# Side-chain preferences at a minibinder interface with NrdR

A helical valine stood out on the target surface, offering its side chain to the binder's aromatic rings and its backbone to a hydrogen bond. It belonged to the transcriptional repressor NrdR of Xylella fastidiosa, the target of a three-helix minibinder of 71 residues.

Target sequence: MYCLFCQHTDTRVIDSRVSEDGATIRRRRECEACGERFSTLETIELKLPVIIKKDGGREAFDGRKLRTSFDRALQKRPVAEERIEMAMRAVIHRLRMAGEREVPSIVVGECVMAELRKLDHVGYVRFASVYRSFQDVADFREEIEKLESELLVSREQLPLLEAAMESMGHPSIDQGGKHGA

Starting binder sequence: SRLKRKLQLVKELLEDYDEDTFMFLYKEYNGDASDKEIKKRFEKIKKQIEEAFKIFEKEYAILEKEEKKNQ

Predicted starting complex, target first:
Amino acid sequence: MYCLFCQHTDTRVIDSRVSEDGATIRRRRECEACGERFSTLETIELKLPVIIKKDGGREAFDGRKLRTSFDRALQKRPVAEERIEMAMRAVIHRLRMAGEREVPSIVVGECVMAELRKLDHVGYVRFASVYRSFQDVADFREEIEKLESELLVSREQLPLLEAAMESMGHPSIDQGGKHGA
Amino acid sequence: SRLKRKLQLVKELLEDYDEDTFMFLYKEYNGDASDKEIKKRFEKIKKQIEEAFKIFEKEYAILEKEEKKNQ
């Protein structure tokens, strides 16, 4: 960090303090040439894409709008706030990992829909009805059939896996509970 | 049963899915229709959900009748 007063290229940190929320580091610096002191702030830089609306409009990514999307889709649904927060972080992570500078709003919506499917099927269908333009009753029935089938398979597979692991004498059973007595 | 789960899902969707929620989500993720057009779309979807519920109810009544006959 260069000196703002004499433009010497080297300044040294003489004090560092983390903010109460842990998100900012305040540093006190001193110029080795002129002795002037000044403060700098270090914060986390998150690069999130610009959102391209269907009409071609551009908006900065807005986490409040993302949260409102989950809250509206999950209105009166029994979903814990912690689960909603985890889902929001998953959407943000996916967008960041894609590395695109600009993302269509439909892509953001697909990420939200994927997370809602894990959280609550009612919220998922509410959101999907915006996107898929269900043309008739058969489209709704097909979507409901998919959701019901996925839930059934998951329930049947888990008990079978647990029984198979126990019959094989899997080490995780010995590690997990009985040794910790 | 599977059919009871379908009925419950559709019933819960009908009870708490409102126009304000659809309007917000549509404008945010789909785009550039007028409020009047969005409201018409919501009414169509709501009717489709109601029709699906009636179909699932009929299917359940048939299966329940057959189960009692076999007992």

All structures and changes in binding described here were predicted, and none was measured. Each trial altered binder residues in the best design so far, called the baseline, and was compared with it.

## The second helix and its flanking loops

Once tyrosine was put in place of Lys27 and aspartate in place of Gly31, the binder was predicted to hold the target more loosely. Position 27, in the second helix, only grazed target Lys53 with either side chain. In the following loop, Gly31 had brushed target Lys54, whereas Asp31 sat near target Asp55. Repulsion between the acids was a plausible cause, although the changes were not separated. Neither was kept.

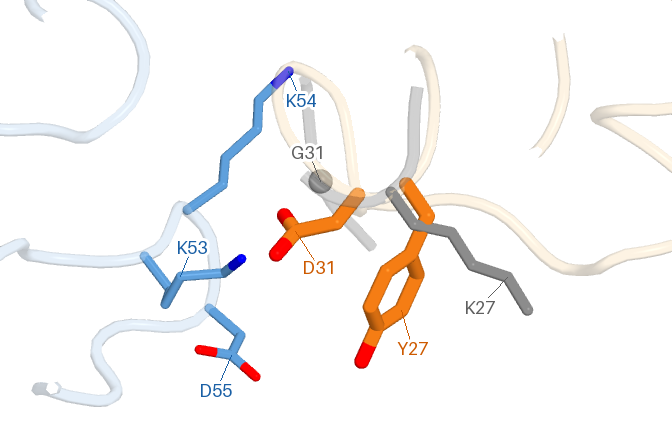
Tyrosine in place of Lys27 and aspartate in place of Gly31, with old side chains gray, new ones orange, and target Lys53, Lys54 and Asp55 blue. These views use one predicted model apiece and draw its polar contacts as dashes; a bond that most other predictions lack is treated as absent in the text.

With phenylalanine in place of both Tyr17 and Tyr29, predicted recognition of the target was poorer than in the baseline. Loop residue 17 still lay against target Arg126 but lost its hydrogen bond to Ser129. Second-helix residue 29 kept most of its packing but lost target Tyr131 and its hydrogen bond to Ser69. At least one hydroxyl group probably mattered, and both tyrosines stayed.

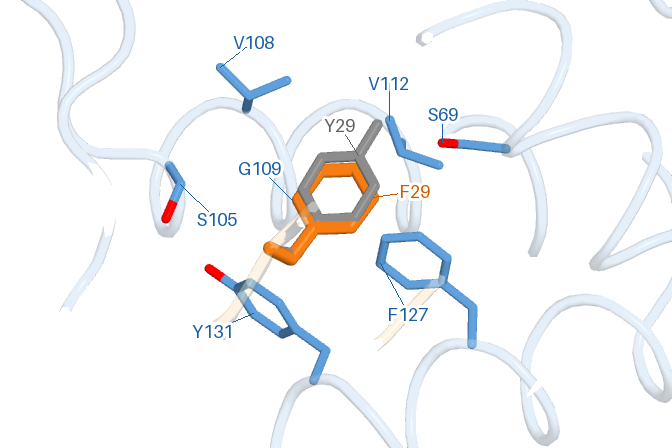
Phenylalanine in place of Tyr29, with target Ser69, Phe127 and Tyr131.

Glutamate in place of Thr21, leucine in place of Phe22 and isoleucine in place of Phe56 were expected to leave the binder far less able to bind. In the second helix, Glu21 added a salt bridge to target Arg72, and Leu22 reached target Arg126 as well as Val130. In the third, Ile56 lost the packing against target Arg141 and Ile144. The new contacts apparently did not compensate, but no single change could be blamed, and all were discarded.

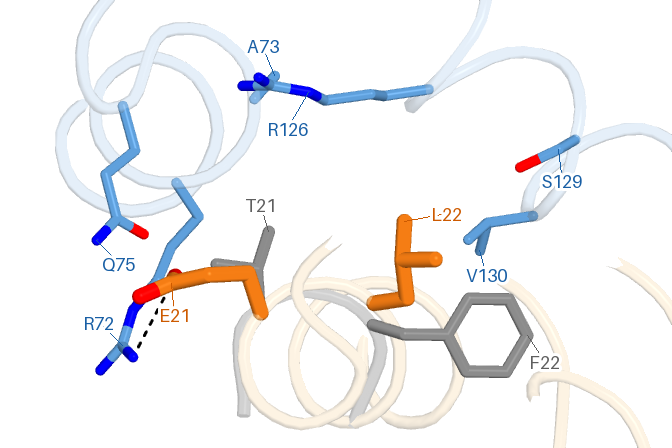
Glutamate in place of Thr21 and leucine in place of Phe22, with target Arg72, Arg126 and Val130.

## Hydrophobic contacts across the helices

For methionine in place of both Leu9 and Asp16, with valine in place of Glu51, computed binding persisted essentially unchanged. In the first helix, Met9 traded target His121 for Glu148, while Met16 gave up a salt bridge to target Lys76 and settled against Arg77 and Arg126. Third-helix residue 51 moved from target Val137 to Met165. These exchanges may have balanced, and the baseline stood.

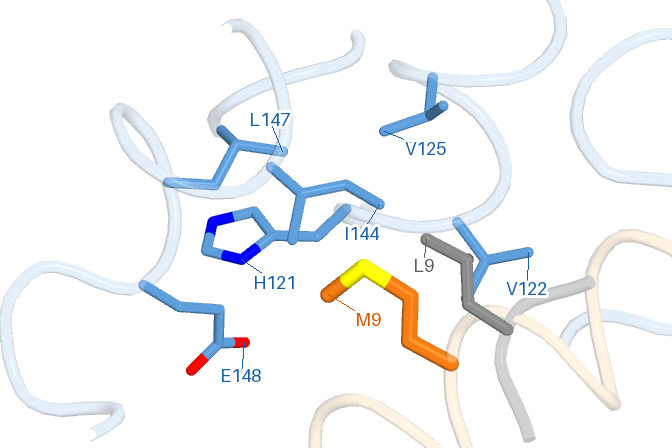
Methionine in place of Leu9, with target His121, Val122, Ile144 and Glu148.

When it came to methionine in place of Tyr26, predicted binding stayed about where it was. Both side chains rested on target Val130 from the second helix, suggesting that a flexible nonpolar chain could cover the valine about as well as a ring. Tyrosine was retained.

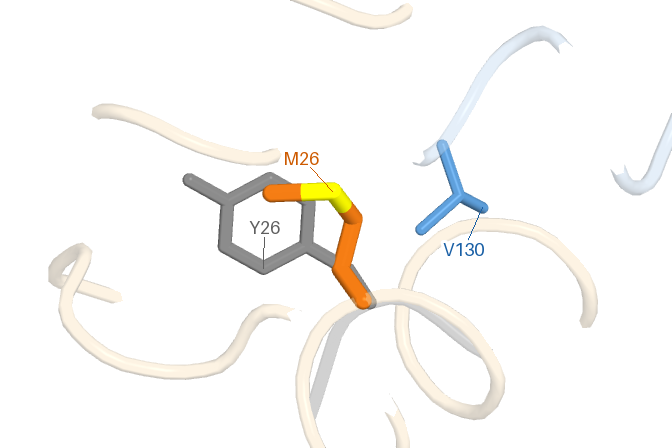
Methionine in place of Tyr26, with target Val130.

The consequence of tryptophan in place of Phe22 was weakened binding in the prediction. The larger ring met the same target Val130, while some first-helix contacts with target Val122, Ile144 and Glu145 were lost. Its bulk may have disturbed the seating of the helices, although the local contacts did not explain the result. Phenylalanine stayed.

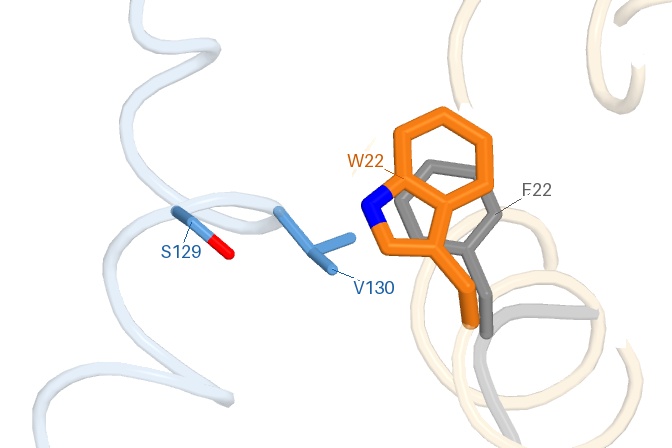
Tryptophan in place of Phe22, with target Ser129 and Val130.

Once isoleucine was put in place of Gln48 and glycine in place of Ala52, the binder was predicted to hold the target more tightly. Gln48, in the third helix, had hydrogen-bonded to the backbone of target Phe134 and Gln135 and touched Asp136. Ile48 packed along that loop and also reached target Val137 and Phe140, while position 52 remained only lightly engaged. Covering this nonpolar patch plausibly outweighed the lost hydrogen bonds, though neither change was tested alone. Both entered the baseline.

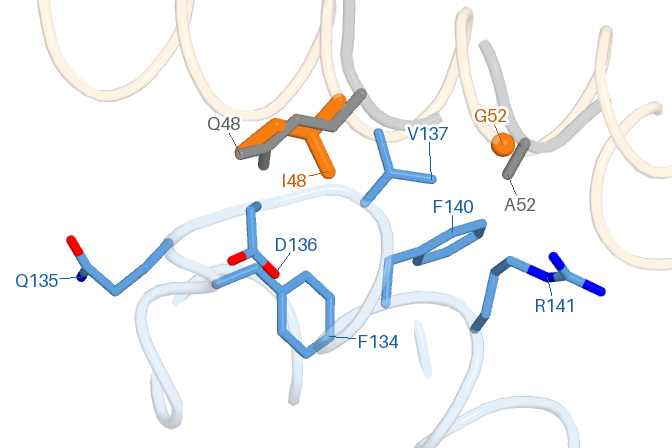
Isoleucine in place of Gln48 and glycine in place of Ala52, with target Phe134, Val137 and Phe140.

With phenylalanine in place of Leu25, computed recognition roughly equalled that of the new baseline. The ring kept the second-helix leucine's contacts with target Ser69, Phe127 and Val130 and added Arg72, Ala73 and Arg126. Binder Leu9 meanwhile lost target Val122 and Ile144, which may have offset the broader packing. Leucine was retained.

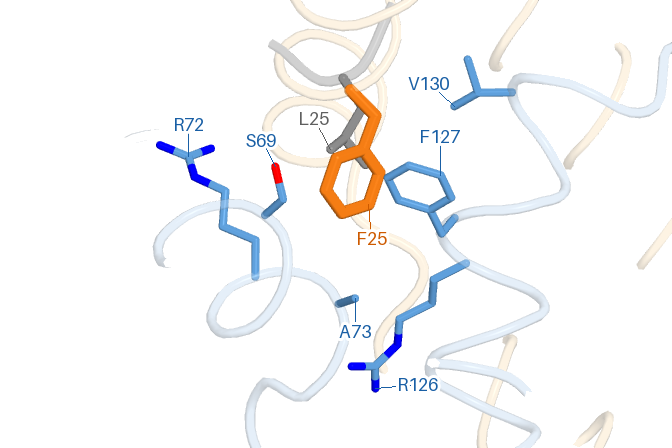
Phenylalanine in place of Leu25, with target Ser69, Arg72, Phe127 and Val130.

## Rings and charges along the margins

Tyrosine in place of Phe56 was expected to leave the binder slightly better able to bind. Both rings lay against target Arg141 and Ile144, so the contacts did not explain the small gain, although a hydroxyl might suit a margin bordered by charged residues. Tyr56 was carried forward.

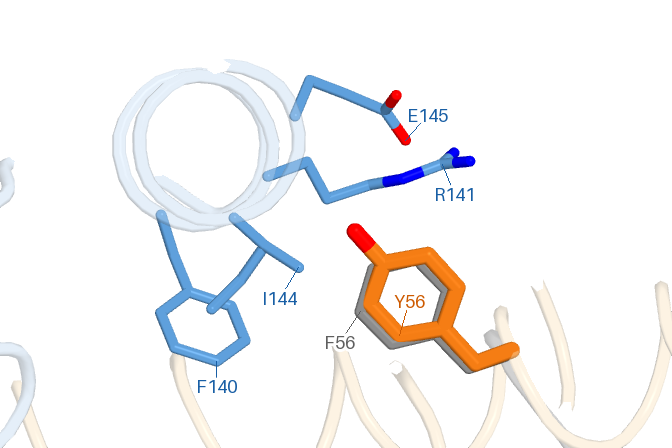
Tyrosine in place of Phe56, with target Arg141 and Ile144.

For glutamate in place of both Lys6 and Asp20, with tyrosine in place of Phe24, predicted binding was essentially unchanged. First-helix residue 6 lost its salt bridge to target Glu145 but still leaned on Ile144 and Glu148. In the second helix, residue 20 continued to skim target Arg72, while Tyr24 left that arginine and hydrogen-bonded to the backbone of target Lys65. Gains and losses may have cancelled, and the variant was not adopted.

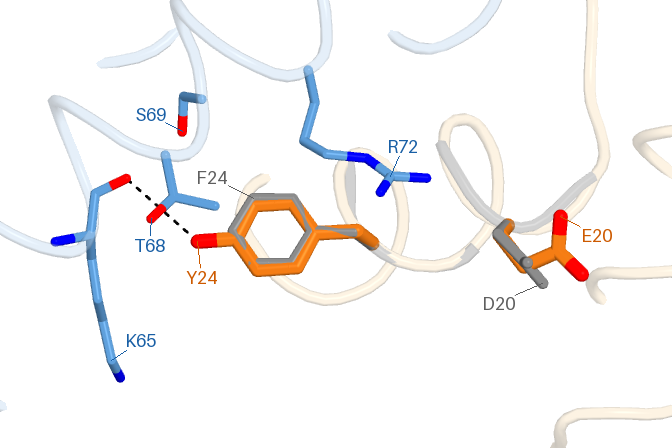
Glutamate in place of Asp20 and tyrosine in place of Phe24, with target Lys65, Thr68 and Arg72.

When it came to alanine in place of Arg41 and aspartate in place of Tyr56, modelled binding stayed about level. Arg41, in the third helix, had only glancing contacts with target Ser133 and Gln135 to lose. Asp56 replaced the ring's packing with a salt bridge to target Arg141, suggesting that charge pairing was another way to engage that arginine. The baseline was kept.

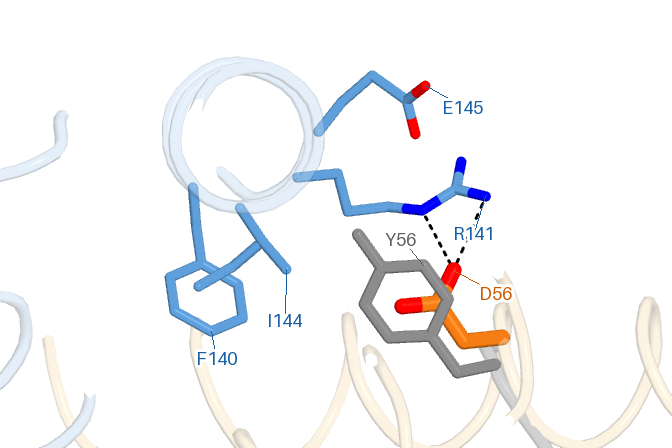
Aspartate in place of Tyr56, with target Arg141 and Ile144.

The consequence of isoleucine in place of Glu51 was largely preserved binding in the prediction. Either third-helix side chain touched target Val137, and the more hydrophobic one found no further partner. The methylene groups of glutamate may have sufficed for this contact, and Glu51 stayed.

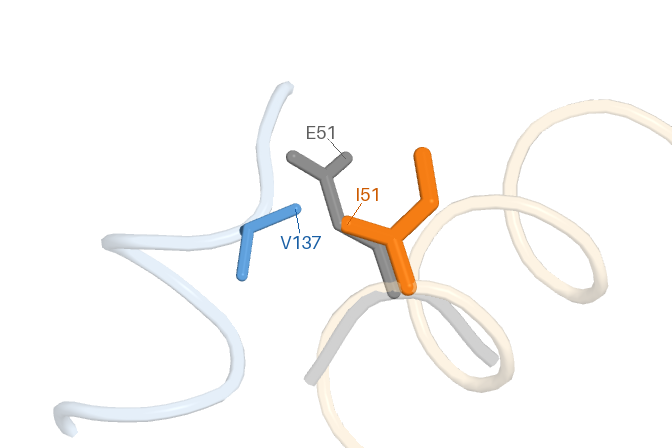
Isoleucine in place of Glu51, with target Val137.

Once alanine alone was put in place of Arg41, the binder was predicted to hold the target much as before. The faint contacts with target Ser133 and Gln135, which alanine lacked, therefore seemed dispensable. The baseline kept its arginine.

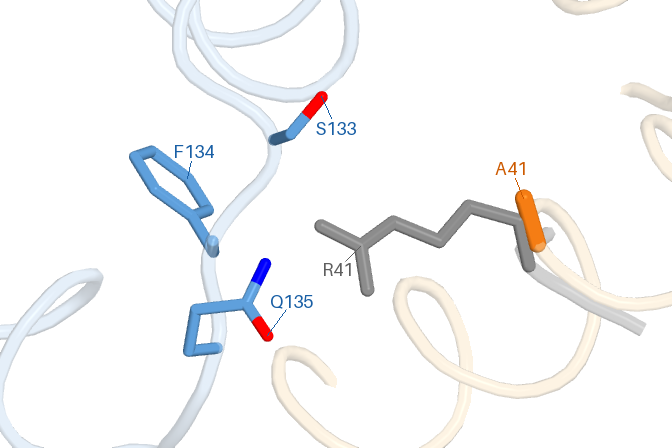
Alanine in place of Arg41, with target Ser133, Phe134 and Gln135.

With methionine in place of Arg2 and valine in place of Glu12, computed recognition was about equal to that of the baseline. Both first-helix positions gave up salt bridges, to target Glu145 and Arg77 respectively. Met2 lay along target Glu148, Leu151 and Leu152, and Val12 met target Val122. Packing apparently substituted for charge pairing, and neither change was kept.

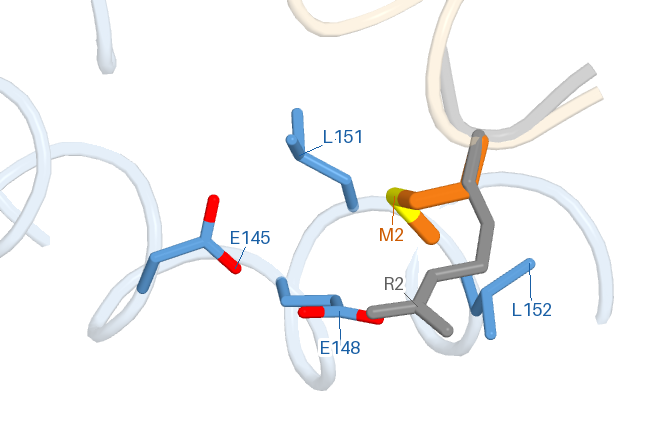
Methionine in place of Arg2, with target Glu145, Glu148, Leu151 and Leu152.

## The second helix and the surrounding packing

Glutamate in place of Lys6, tyrosine in place of Phe24 and leucine in place of Asn30 were expected to leave the binder slightly better able to bind. At the end of the second helix, Asn30 had hydrogen-bonded to the backbone of target Val130, whereas Leu30 nestled against target Ile106, Val130 and Tyr131. Residue 6 again lost its salt bridge, and Tyr24 again bonded to the backbone of target Lys65, this time keeping Arg72. Comparison with the earlier trial of Glu6 and Tyr24 pointed to leucine's nonpolar fit, but that trial had also contained Glu20, so leucine's effect was not isolated. All three changes joined the baseline.

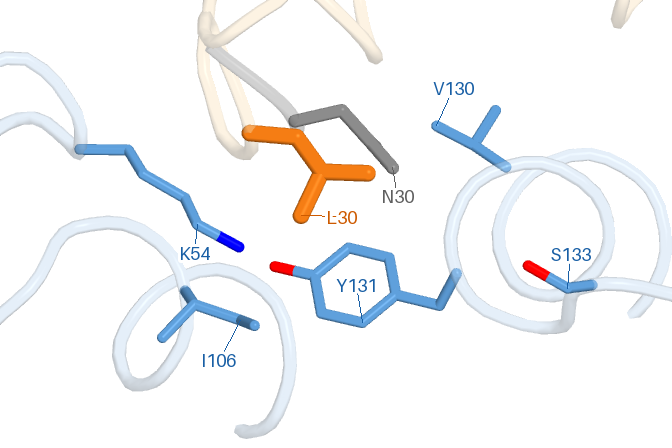
Leucine in place of Asn30, with target Ile106, Val130 and Tyr131.

For phenylalanine in place of Glu6, glycine in place of Tyr29 and aspartate in place of Ile48, predicted binding deteriorated sharply. Gly29 lost the tyrosine's contacts with target Ser69, Ile106, Val108, Gly109, Phe127 and Tyr131, keeping only a backbone hydrogen bond to Ser105. Asp48 merely grazed target Gln135. Phe6 reached target Val137, Phe140 and Arg141, and the binder shifted on the target. Uncovering two largely nonpolar patches probably outweighed that new packing, and none of the changes was kept.

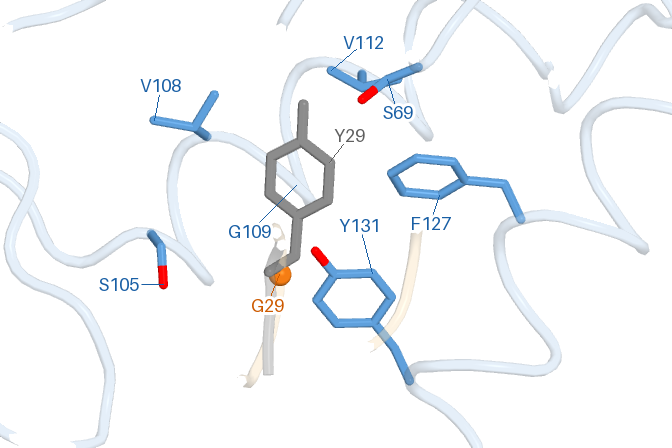
Glycine in place of Tyr29, with target Ser69, Val108, Phe127 and Tyr131.

When it came to tryptophan in place of both Ser1 and Gly52, with aspartate in place of Glu28, modelled binding became far worse. The previously free terminal residue now touched target Ile173. Second-helix Asp28 kept the bonds to target Lys53 and exchanged packing against Lys65 for a salt bridge. Trp52 pressed on target Val137, Phe140 and Ile144, while binder Val10 lost target Phe140. Crowding by this large ring was possible, but the contacts did not establish the cause. The baseline stood.

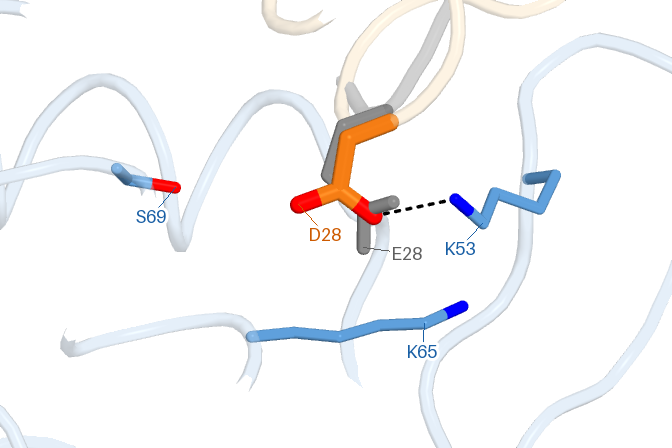
Aspartate in place of Glu28, with target Lys53, Lys65 and Ser69.

The consequence of tryptophan in place of Asp20 was roughly preserved binding in the prediction. The ring rested on target Arg72, which aspartate had only skimmed. That contact was perhaps too peripheral to add much, and Asp20 stayed.

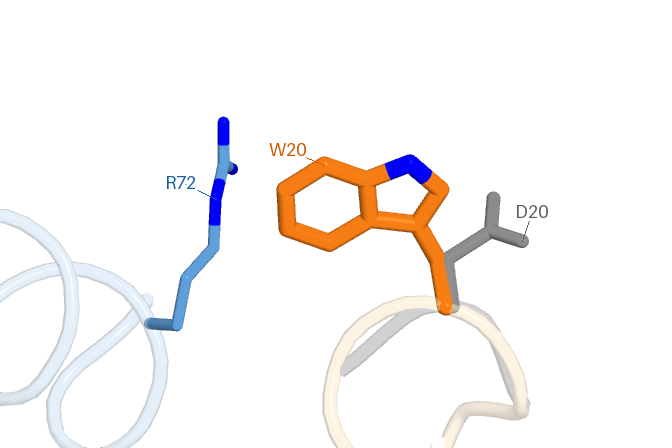
Tryptophan in place of Asp20, with target Arg72.

## The interface as a whole

The best design overall carried Glu6, Tyr24, Leu30, Ile48, Gly52 and Tyr56, and was predicted to bind far better than the starting binder.

Final binder sequence: SRLKRELQLVKELLEDYDEDTFMYLYKEYLGDASDKEIKKRFEKIKKIIEEGFKIYEKEYAILEKEEKKNQ

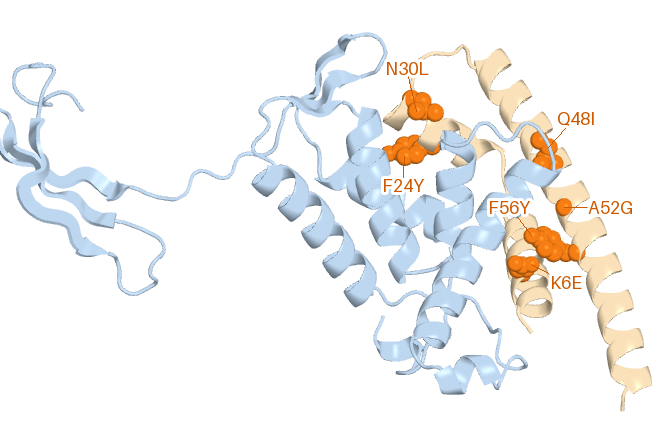
The final complex, with the target pale blue, the binder pale orange and side chains that differ from the start as orange spheres.

The predictions favored nonpolar coverage of two target patches. Around target Phe127, Val130 and Tyr131, the binder placed Phe22, Leu25, Tyr26, Tyr29 and Leu30, with other hydrophobic side chains tolerated at 25 and 26. Along target Val137, Phe140 and Ile144, it placed aliphatic side chains at 9, 10, 13, 48 and 49. Tyrosines at 17 and 29 supplied hydrogen bonds to target serines, and position 56 engaged target Arg141 with either a ring or an acid. Positions 2, 12, 20, 41 and 51 appeared permissive.

The predictions disfavored tryptophan at 22. On the less certain evidence of combined changes, they also argued against removing both tyrosine hydroxyls, stripping the packing from 29 and 48, losing contact at 56, adding bulk at 52, or setting an acid at 31 beside target Asp55.